Designing a minibinder against a bacterial putative cupin domain protein

How does a small protein hold on to a surface that is partly greasy and partly charged? The site on this target, a putative cupin domain protein from bacteria, combines tyrosine-bearing strands with loops containing prolines and aspartates. A binder has to cover the rings while compensating any polar groups that it takes away from water.

Target sequence: MISVKDAKGTPYDAAKHFGVYGLQKITEADSKRITVCYSYFQPDGGAEMSPSPKERVYYVTKGSITVNGKDGESHLLNEGDMIYIAPGEERDMTINNGKPAEVLVFIVTP

Starting design, a minibinder of 74 residues: QKNLTRKQRLTRKLYPIAEEYLDRYGIALESIGYDPNNVDISDKQIRLLAKFLLQSPEPDIVAKAQEFAREYNQ

In silico complex, binder last:
């Protein structure tokens, strides 16, 4: 078992994301099945509409975000809310209320 | 000792810009994985922090980050 302290992690740049700083907490070196990233989003940060080949769960630790799908689907997530995103599902992300947000991202490899 | 490399001196200039910005949101530089007393970090860590600051919505922070980026890329 491993523990990762709050301030620890590997700086990471997520494709098609902007206005964000990411730390990988659990990496591919730690697990072949699960990676975990902590993301600090600026108020005008987010992600472009795009698919991921892997399952993801977002958990909002601070602030508020909106996750939109391709067909007008929209999910408001406040602190403590989460969303499951299946492989190949397109989503974007925007930050709400003009305030920064923090999101814990779980990425699962079968 | 004060025999810092060019990269280490530039890192020391970058940290105050990041601290100024993050303090506006109540975030310590340490909370995003940077130790203010450790200037011996990788180019990747420097570039990611600078990129984050360049994307700030706050023009004064962007201006400082742009000046840093110009010097870093000389």
């Amino acid at each position: 078992m491993i523990s990762v302290k709050d301030a620890k992690g590997t700086p990471y740049d997520a494709a098609k994301h902007f206005g964000v700083y990411g730390l990988q907490k659990i990496t591919e070196a730690d697990s072949k099945r699960i990676t975990v990233c902590y993301s600090y989003f600026q108020p005008d940060g987010g992600a472009e509409m795009s698919p991921s080949p892997k399952e993801r769960v977002y958990y909002v630790t601070k602030g508020s975000i909106t996750v939109n799908g391709k067909d007008g689907e929209s999910h408001l997530l406040n602190e403590g809310d989460m969303i499951y995103i299946a492989p190949g599902e397109e989503r974007d992300m925007t930050i709400n209320n003009g305030k920064p947000a923090e999101v814990l991202v779980f990425i699962v490899t079968p | 000792q004060k025999n810092l490399t060019r990269k280490q001196r530039l890192t020391r200039k970058l940290y105050p810009i990041a601290e100024e910005y993050l303090d506006r949101y109540g975030i310590a530089l340490e909370s995003i994985g940077y130790d203010p007393n450790n200037v011996d970090i990788s180019d990747k860590q420097i570039r990611l922090l600078a990129k984050f600051l360049l994307q700030s919505p706050e023009p004064d922070i962007v201006a400082k980050a742009q000046e840093f980026a110009r010097e870093y890329n000389q």

Nothing here is measured in an experiment: all structures and binding effects are computed predictions. Each candidate is made from the best design so far and compared with it, and its mutations carry forward only if it comes out ahead.

Q: Binder Ser31 sits in a loop, where its backbone hydrogen-bonds to target Tyr40. What does p.Ser31Leu do?

A: The prediction is about level, so serine stays. Leu31 only grazes target Asp6, Leu23 and Glu102, and the backbone bond disappears, while binder Ile27 and Phe52 gain packing against target Tyr40. These changes may offset each other.

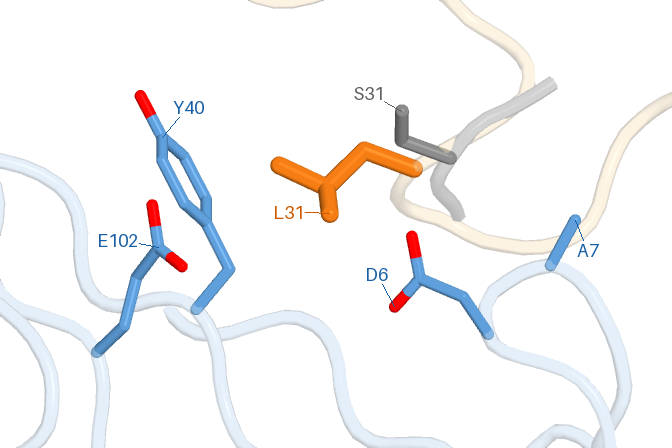
The p.Ser31Leu mutation beside target Asp6, Ala7, Tyr40 and Glu102, with the old side chain gray, the new one orange and target residues blue. The close-ups each come from a single predicted structure, whose polar contacts are dashed; some don't hold up in repeat predictions, and the text doesn't count them.

Q: In the same binder loop, Ile32 rests against target Tyr21 and Tyr40. How does its isomer fare in p.Ile32Leu?

A: It comes out ahead in the prediction and is carried forward. Leu32 touches the same tyrosines. Leucine branches farther from the backbone than isoleucine, which probably lets it fit the rings more comfortably.

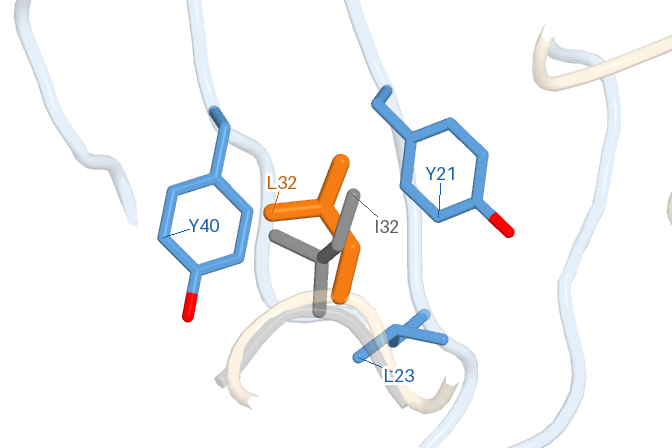
The p.Ile32Leu mutation with target Tyr21, Leu23 and Tyr40.

Q: Binder Ser31 still offers target Tyr40 a backbone hydrogen bond. What follows from p.Ser31Lys?

A: This candidate scores above the best design so far and replaces it. Lys31 keeps the backbone bond, lies against target Asp6 and Tyr40, and forms a salt bridge with that aspartate, although binder Leu48 loses touch with target Tyr12. Since leucine brings no gain here, the positive charge is the likely benefit.

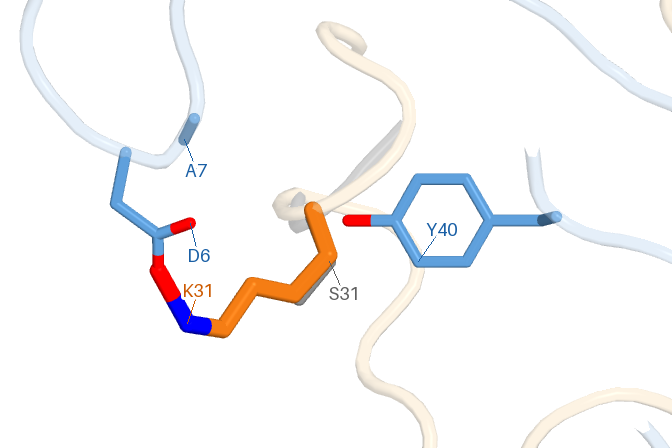
The p.Ser31Lys mutation with target Asp6, Ala7 and Tyr40.

Q: Binder loop residue Tyr34 both packs against target Tyr21 and hydrogen-bonds to it. What happens when p.Tyr34Phe removes its hydroxyl?

A: The candidate comes out ahead, and Phe34 is kept. The hydrogen bond is gone, but the packing remains. A hydroxyl must shed water to enter an interface, and this one's bond may not repay that cost.

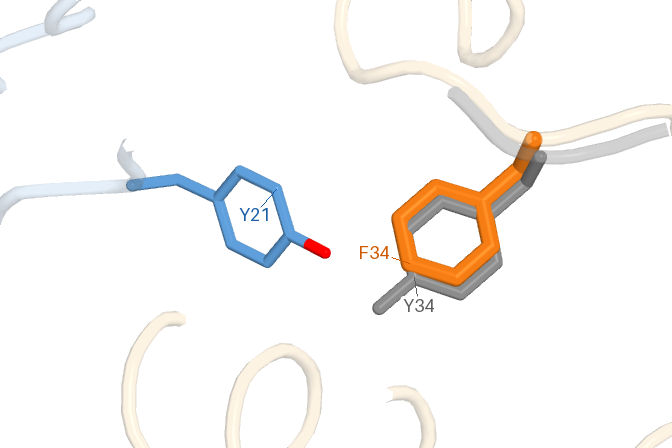
The p.Tyr34Phe mutation beside target Tyr21.

Q: Leu48, in the binder's second helix, lies against target Pro11 and Asp13. How does p.Leu48His compare?

A: It scores far below the best design so far. His48 contacts target Pro11, Tyr12 and Tyr21, with hydrogen bonds to Asp13, Tyr21 and the Tyr12 backbone. Burying a polar ring plausibly costs more than these bonds return.

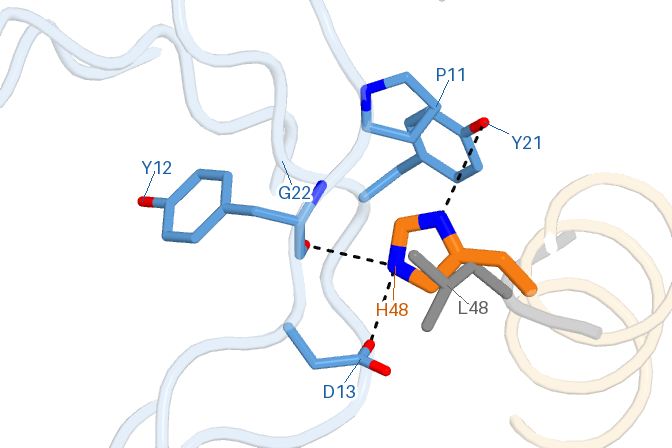
The p.Leu48His mutation among target Pro11, Tyr12, Asp13 and Tyr21.

Q: On that helix, binder Lys44 hydrogen-bonds to the backbone of target Pro11, and binder Leu49 just brushes target Tyr21. What comes of pairing p.Lys44Ala with p.Leu49His?

A: The pair falls far behind in the prediction and is dropped. Ala44 has no lasting target contact, while His49 packs against target Tyr21 and hydrogen-bonds to it. Binder Leu32 also reaches target Tyr38, and binder Pro57 reaches target Pro43. The lost lysine bond or a buried histidine could be responsible, but the effects cannot be separated.

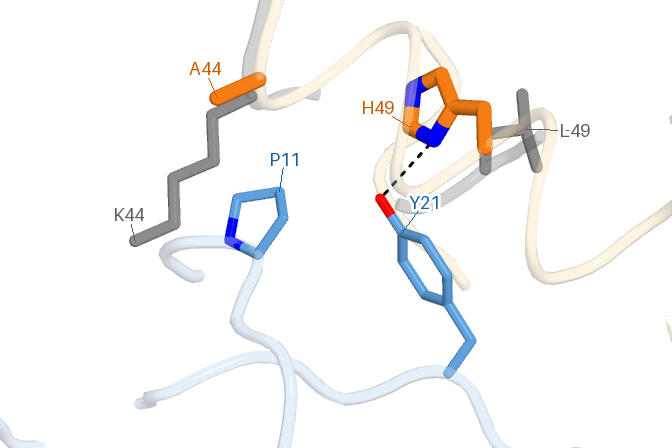
The p.Lys44Ala and p.Leu49His mutations with target Pro11 and Tyr21.

Q: Binder Gln55, also in the second helix, touches target Gly19 and hydrogen-bonds to its backbone. Does p.Gln55Glu change anything?

A: The two designs score about the same, and glutamine stays. Glu55 retains those contacts and adds a bond from its backbone to target Gln42. Its charge finds no positive partner, which may explain the lack of gain.

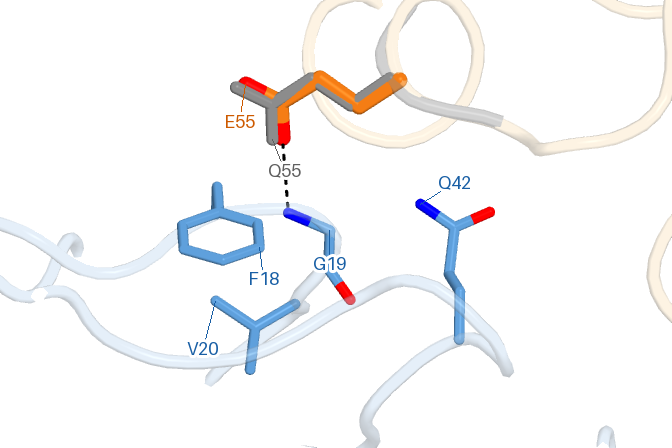
The p.Gln55Glu mutation with target Phe18, Gly19, Val20 and Gln42.

Q: Binder Pro57 sits in a loop against target Gln42 and Asp44. What is the effect of p.Pro57Arg?

A: The prediction hardly moves, so proline remains. Arg57 rests on target Asp44 and forms a salt bridge with it, while the binder's own Tyr21 loses its hydrogen bond to target Gln42. The bridge may be worth little if water competes for the charges.

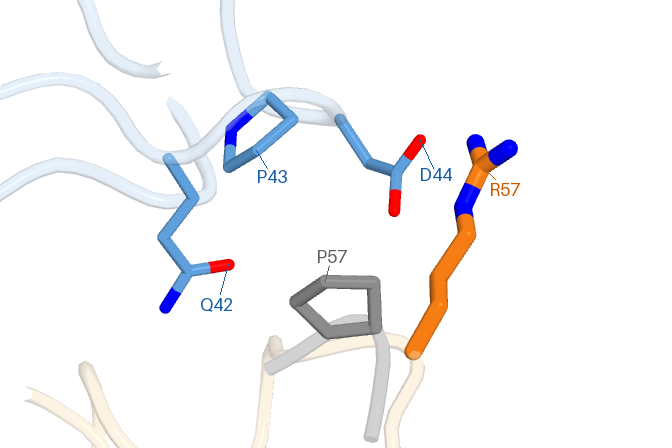
The p.Pro57Arg mutation with target Gln42, Pro43 and Asp44.

Q: Gln45, in the binder's second helix, leans on target Pro11. Where does p.Gln45Tyr land?

A: It lands behind the best design so far. Tyr45 still touches only that proline, and the backbone of binder Leu32 gains a hydrogen bond to target Tyr21. These contacts do not explain the setback.

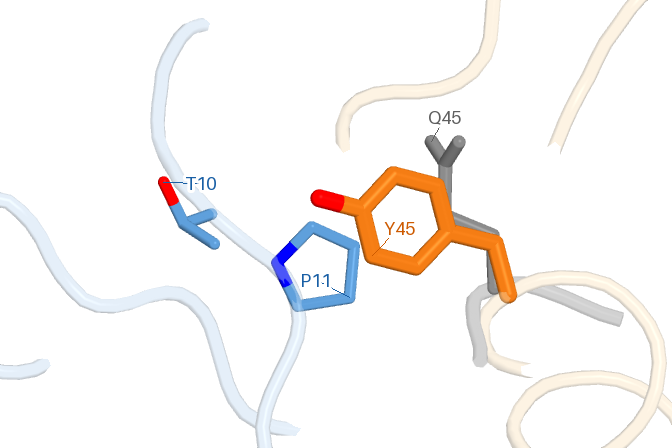
The p.Gln45Tyr mutation beside target Thr10 and Pro11.

Q: Binder loop residue Ser56 now makes only glancing contact with target Gln42. What about p.Ser56Gln?

A: The candidate comes out far behind. Gln56 packs against target Gln42 and bonds to it through the binder backbone, while binder Tyr21 loses its bond to the same residue. That loss also occurs harmlessly with p.Pro57Arg, so crowding of the loop may be the better explanation.

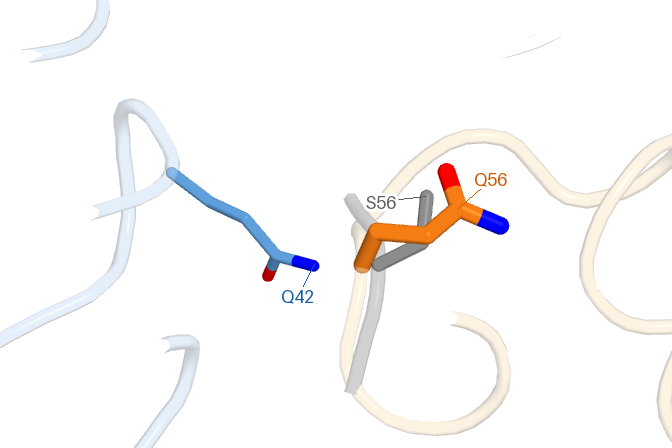
The p.Ser56Gln mutation beside target Gln42.

Q: Binder Pro57 still meets target Gln42 and Asp44. How does p.Pro57His perform?

A: It roughly ties and is not kept. His57 touches target Asp44 and hydrogen-bonds to it, and the bond between binder Tyr21 and target Gln42 again disappears. This looks like an even trade.

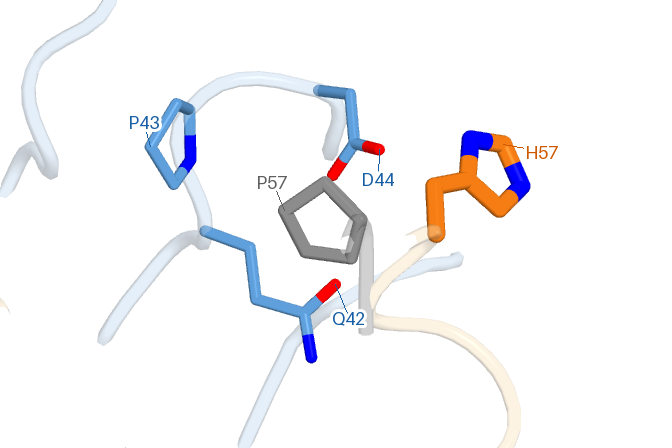
The p.Pro57His mutation with target Gln42, Pro43 and Asp44.

Q: Binder Leu48 covers target Pro11 and Asp13. What does a smaller side chain do in p.Leu48Ser?

A: It scores below the best design so far. Ser48 contacts target Tyr21 instead of the leucine's partners. Serine is probably too short and polar to cover this target loop.

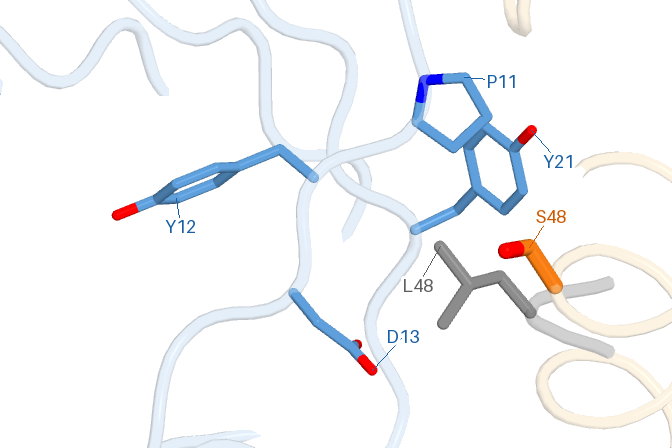
The p.Leu48Ser mutation with target Pro11, Tyr12, Asp13 and Tyr21.

Q: Binder Leu32 spans target Tyr21 and Tyr40. What is the result of p.Leu32Val?

A: The prediction puts it far behind, so leucine stays. Val32 touches target Tyr21 but no longer reaches Tyr40. Together with the isoleucine result, this suggests that both reach and branching matter.

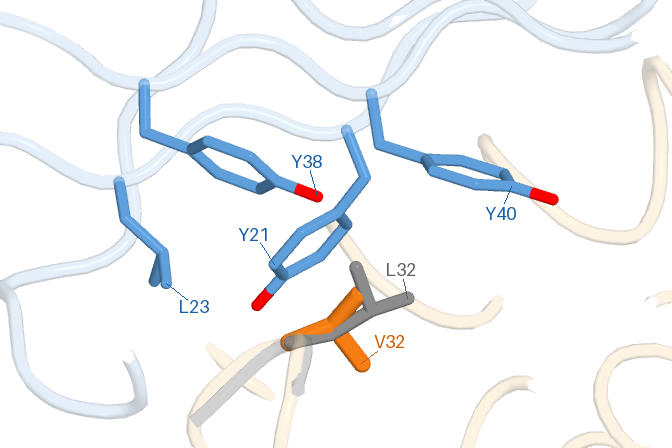
The p.Leu32Val mutation with target Tyr21, Leu23, Tyr38 and Tyr40.

Q: Binder Leu48 contacts target Pro11 and Asp13. A helical turn away, binder Phe52 lies against target Val20, Tyr21, Tyr40 and Gln42, with a backbone bond to Gln42. What if p.Leu48Phe and p.Phe52Leu exchange their side chains?

A: The exchange comes out behind and is discarded. Phe48 touches target Pro11, Tyr12, Asp13 and Tyr21. Leu52 touches target Gly19, Val20, Tyr21 and Tyr40, but loses Gln42. The ring may be better placed at position 52, though neither mutation is tested alone.

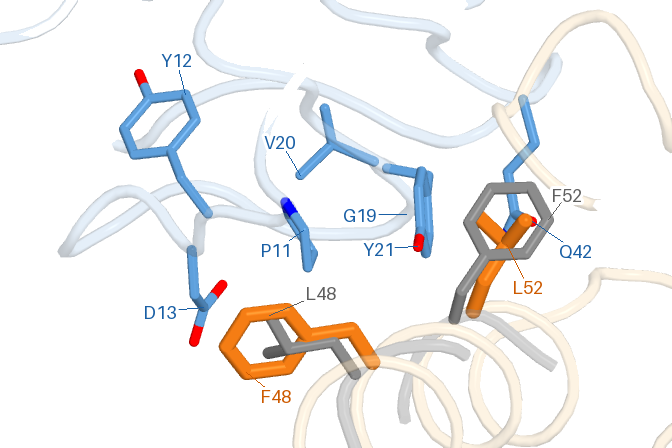
The p.Leu48Phe and p.Phe52Leu mutations with target Pro11, Tyr12, Asp13, Gly19, Val20, Tyr21 and Gln42.

Q: Tyr25, in the binder's first helix, rests on target Pro43 and Pro100. How does p.Tyr25Phe turn out?

A: There is no clear difference, and tyrosine stays. Phe25 covers the same prolines, suggesting that the hydroxyl matters little. Elsewhere, binder Leu48 gains contact with target Tyr21, and binder Pro57 loses contact with target Gln42.

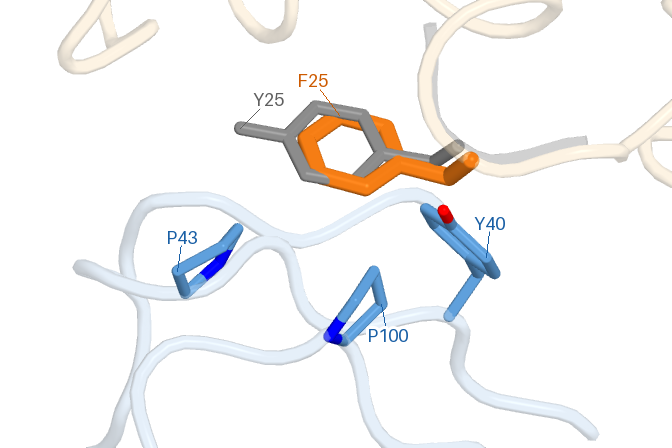
The p.Tyr25Phe mutation with target Tyr40, Pro43 and Pro100.

Q: Binder loop residue Val39 has no persistent contact with the target. What does p.Val39Leu bring?

A: It scores about level and is not adopted. Leu39 also stays clear of the target, which presumably explains the indifference.

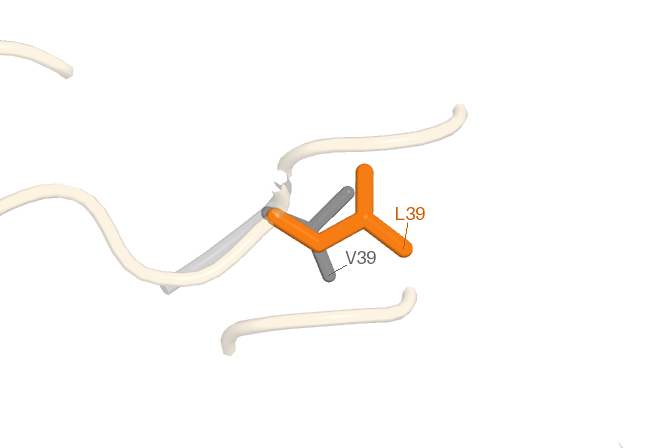
The p.Val39Leu mutation, with no target residue near enough to draw.

Q: Binder Leu48 remains against target Pro11 and Asp13. What does a larger side chain do in p.Leu48Trp?

A: This candidate scores far below the best design so far. Trp48 has the same partners as leucine, and binder Pro57 gains contact with target Pro43. The contacts give no clear cause, though the bulky ring may fit poorly.

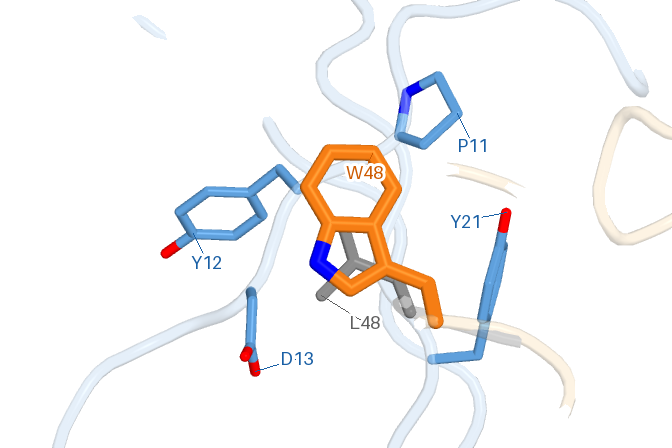
The p.Leu48Trp mutation with target Pro11, Tyr12, Asp13 and Tyr21.

Q: Binder Gln45 touches target Pro11, and binder Pro57 touches target Gln42 and Asp44. How do p.Gln45Thr and p.Pro57Lys fare together?

A: They come out ahead in the prediction, and both carry forward. Thr45 stays on target Pro11, and Lys57 lies against target Asp44 without a salt bridge. Binder Tyr21 loses its bond to target Gln42, and binder Lys31 loses contact with target Tyr38. A compact threonine or a lysine near an acid could help, but neither can be credited alone.

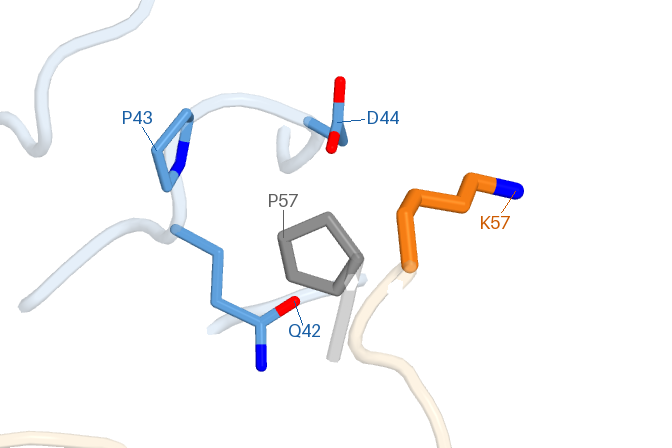
The p.Pro57Lys mutation with target Gln42, Pro43 and Asp44.

Q: Binder loop residue Ile27 packs against target Tyr40. What happens with p.Ile27Ser?

A: It scores above the best design so far and is kept. Ser27 still touches target Tyr40 and now hydrogen-bonds to it, while binder Lys31 gains packing and a salt bridge with target Glu102. The smaller residue may both satisfy the tyrosine's hydroxyl and leave room for the lysine to reach the glutamate.

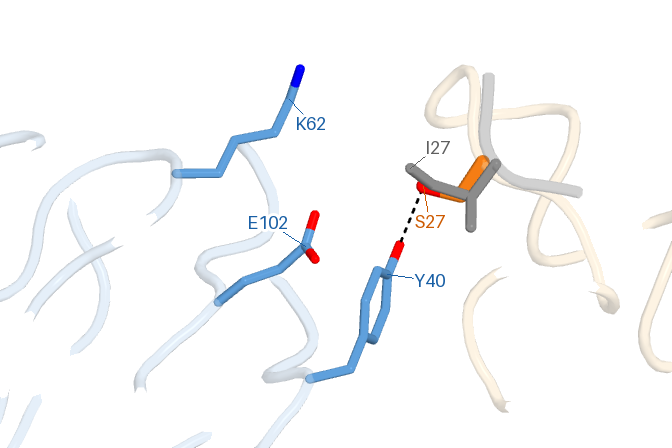
The p.Ile27Ser mutation with target Tyr40, Lys62 and Glu102.

This last candidate is the best overall, carrying p.Ile27Ser, p.Ser31Lys, p.Ile32Leu, p.Tyr34Phe, p.Gln45Thr and p.Pro57Lys. It comes out far ahead of the starting design in the prediction, and its interface is modelled with confidence.

Final sequence: QKNLTRKQRLTRKLYPIAEEYLDRYGSALEKLGFDPNNVDISDKTIRLLAKFLLQSKEPDIVAKAQEFAREYNQ

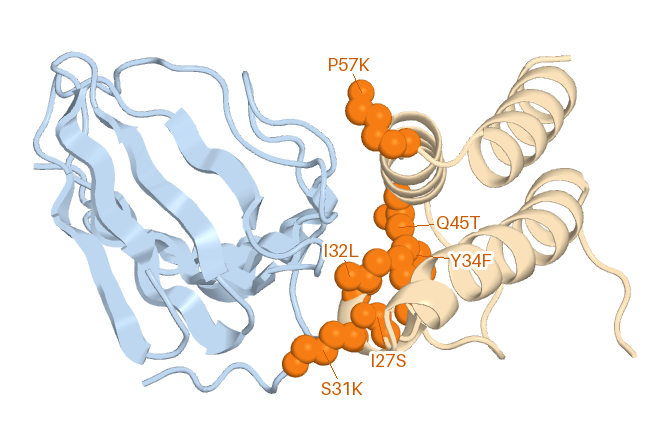
The whole final complex, with the target pale blue, the binder pale orange and side chains that differ from the start as orange spheres.

What, then, does this target want? The predictions favor a nonpolar center over target Tyr21 and Tyr40, supplied by binder Leu32 and Phe52, with Phe34 also against the former. Beside it, they prefer leucine at binder position 48 on the target loop from Pro11 to Asp13. Around that center, they favor a small hydrogen-bonding serine at binder position 27 and a lysine at 31 that reaches target Asp6 and Glu102. Binder Thr45 and Lys57 are favored as a pair, and either aromatic ring tried at position 25 serves against target Pro43 and Pro100. The final model also pairs binder Lys51 with target Asp13, a salt bridge that no candidate tests, and binder Gln55 with the backbone of target Gly19.

On the binder, the predictions argue against shortening Leu32, putting polar or very bulky residues at 48, and placing tyrosine at 45 or glutamine at 56. They also disfavor swapping Leu48 with Phe52, or combining Ala44 with His49. Extra hydrogen bonds are an unreliable guide here: every candidate that adds one to target Tyr21 comes out behind, while the one that removes such a bond and keeps the packing comes out ahead.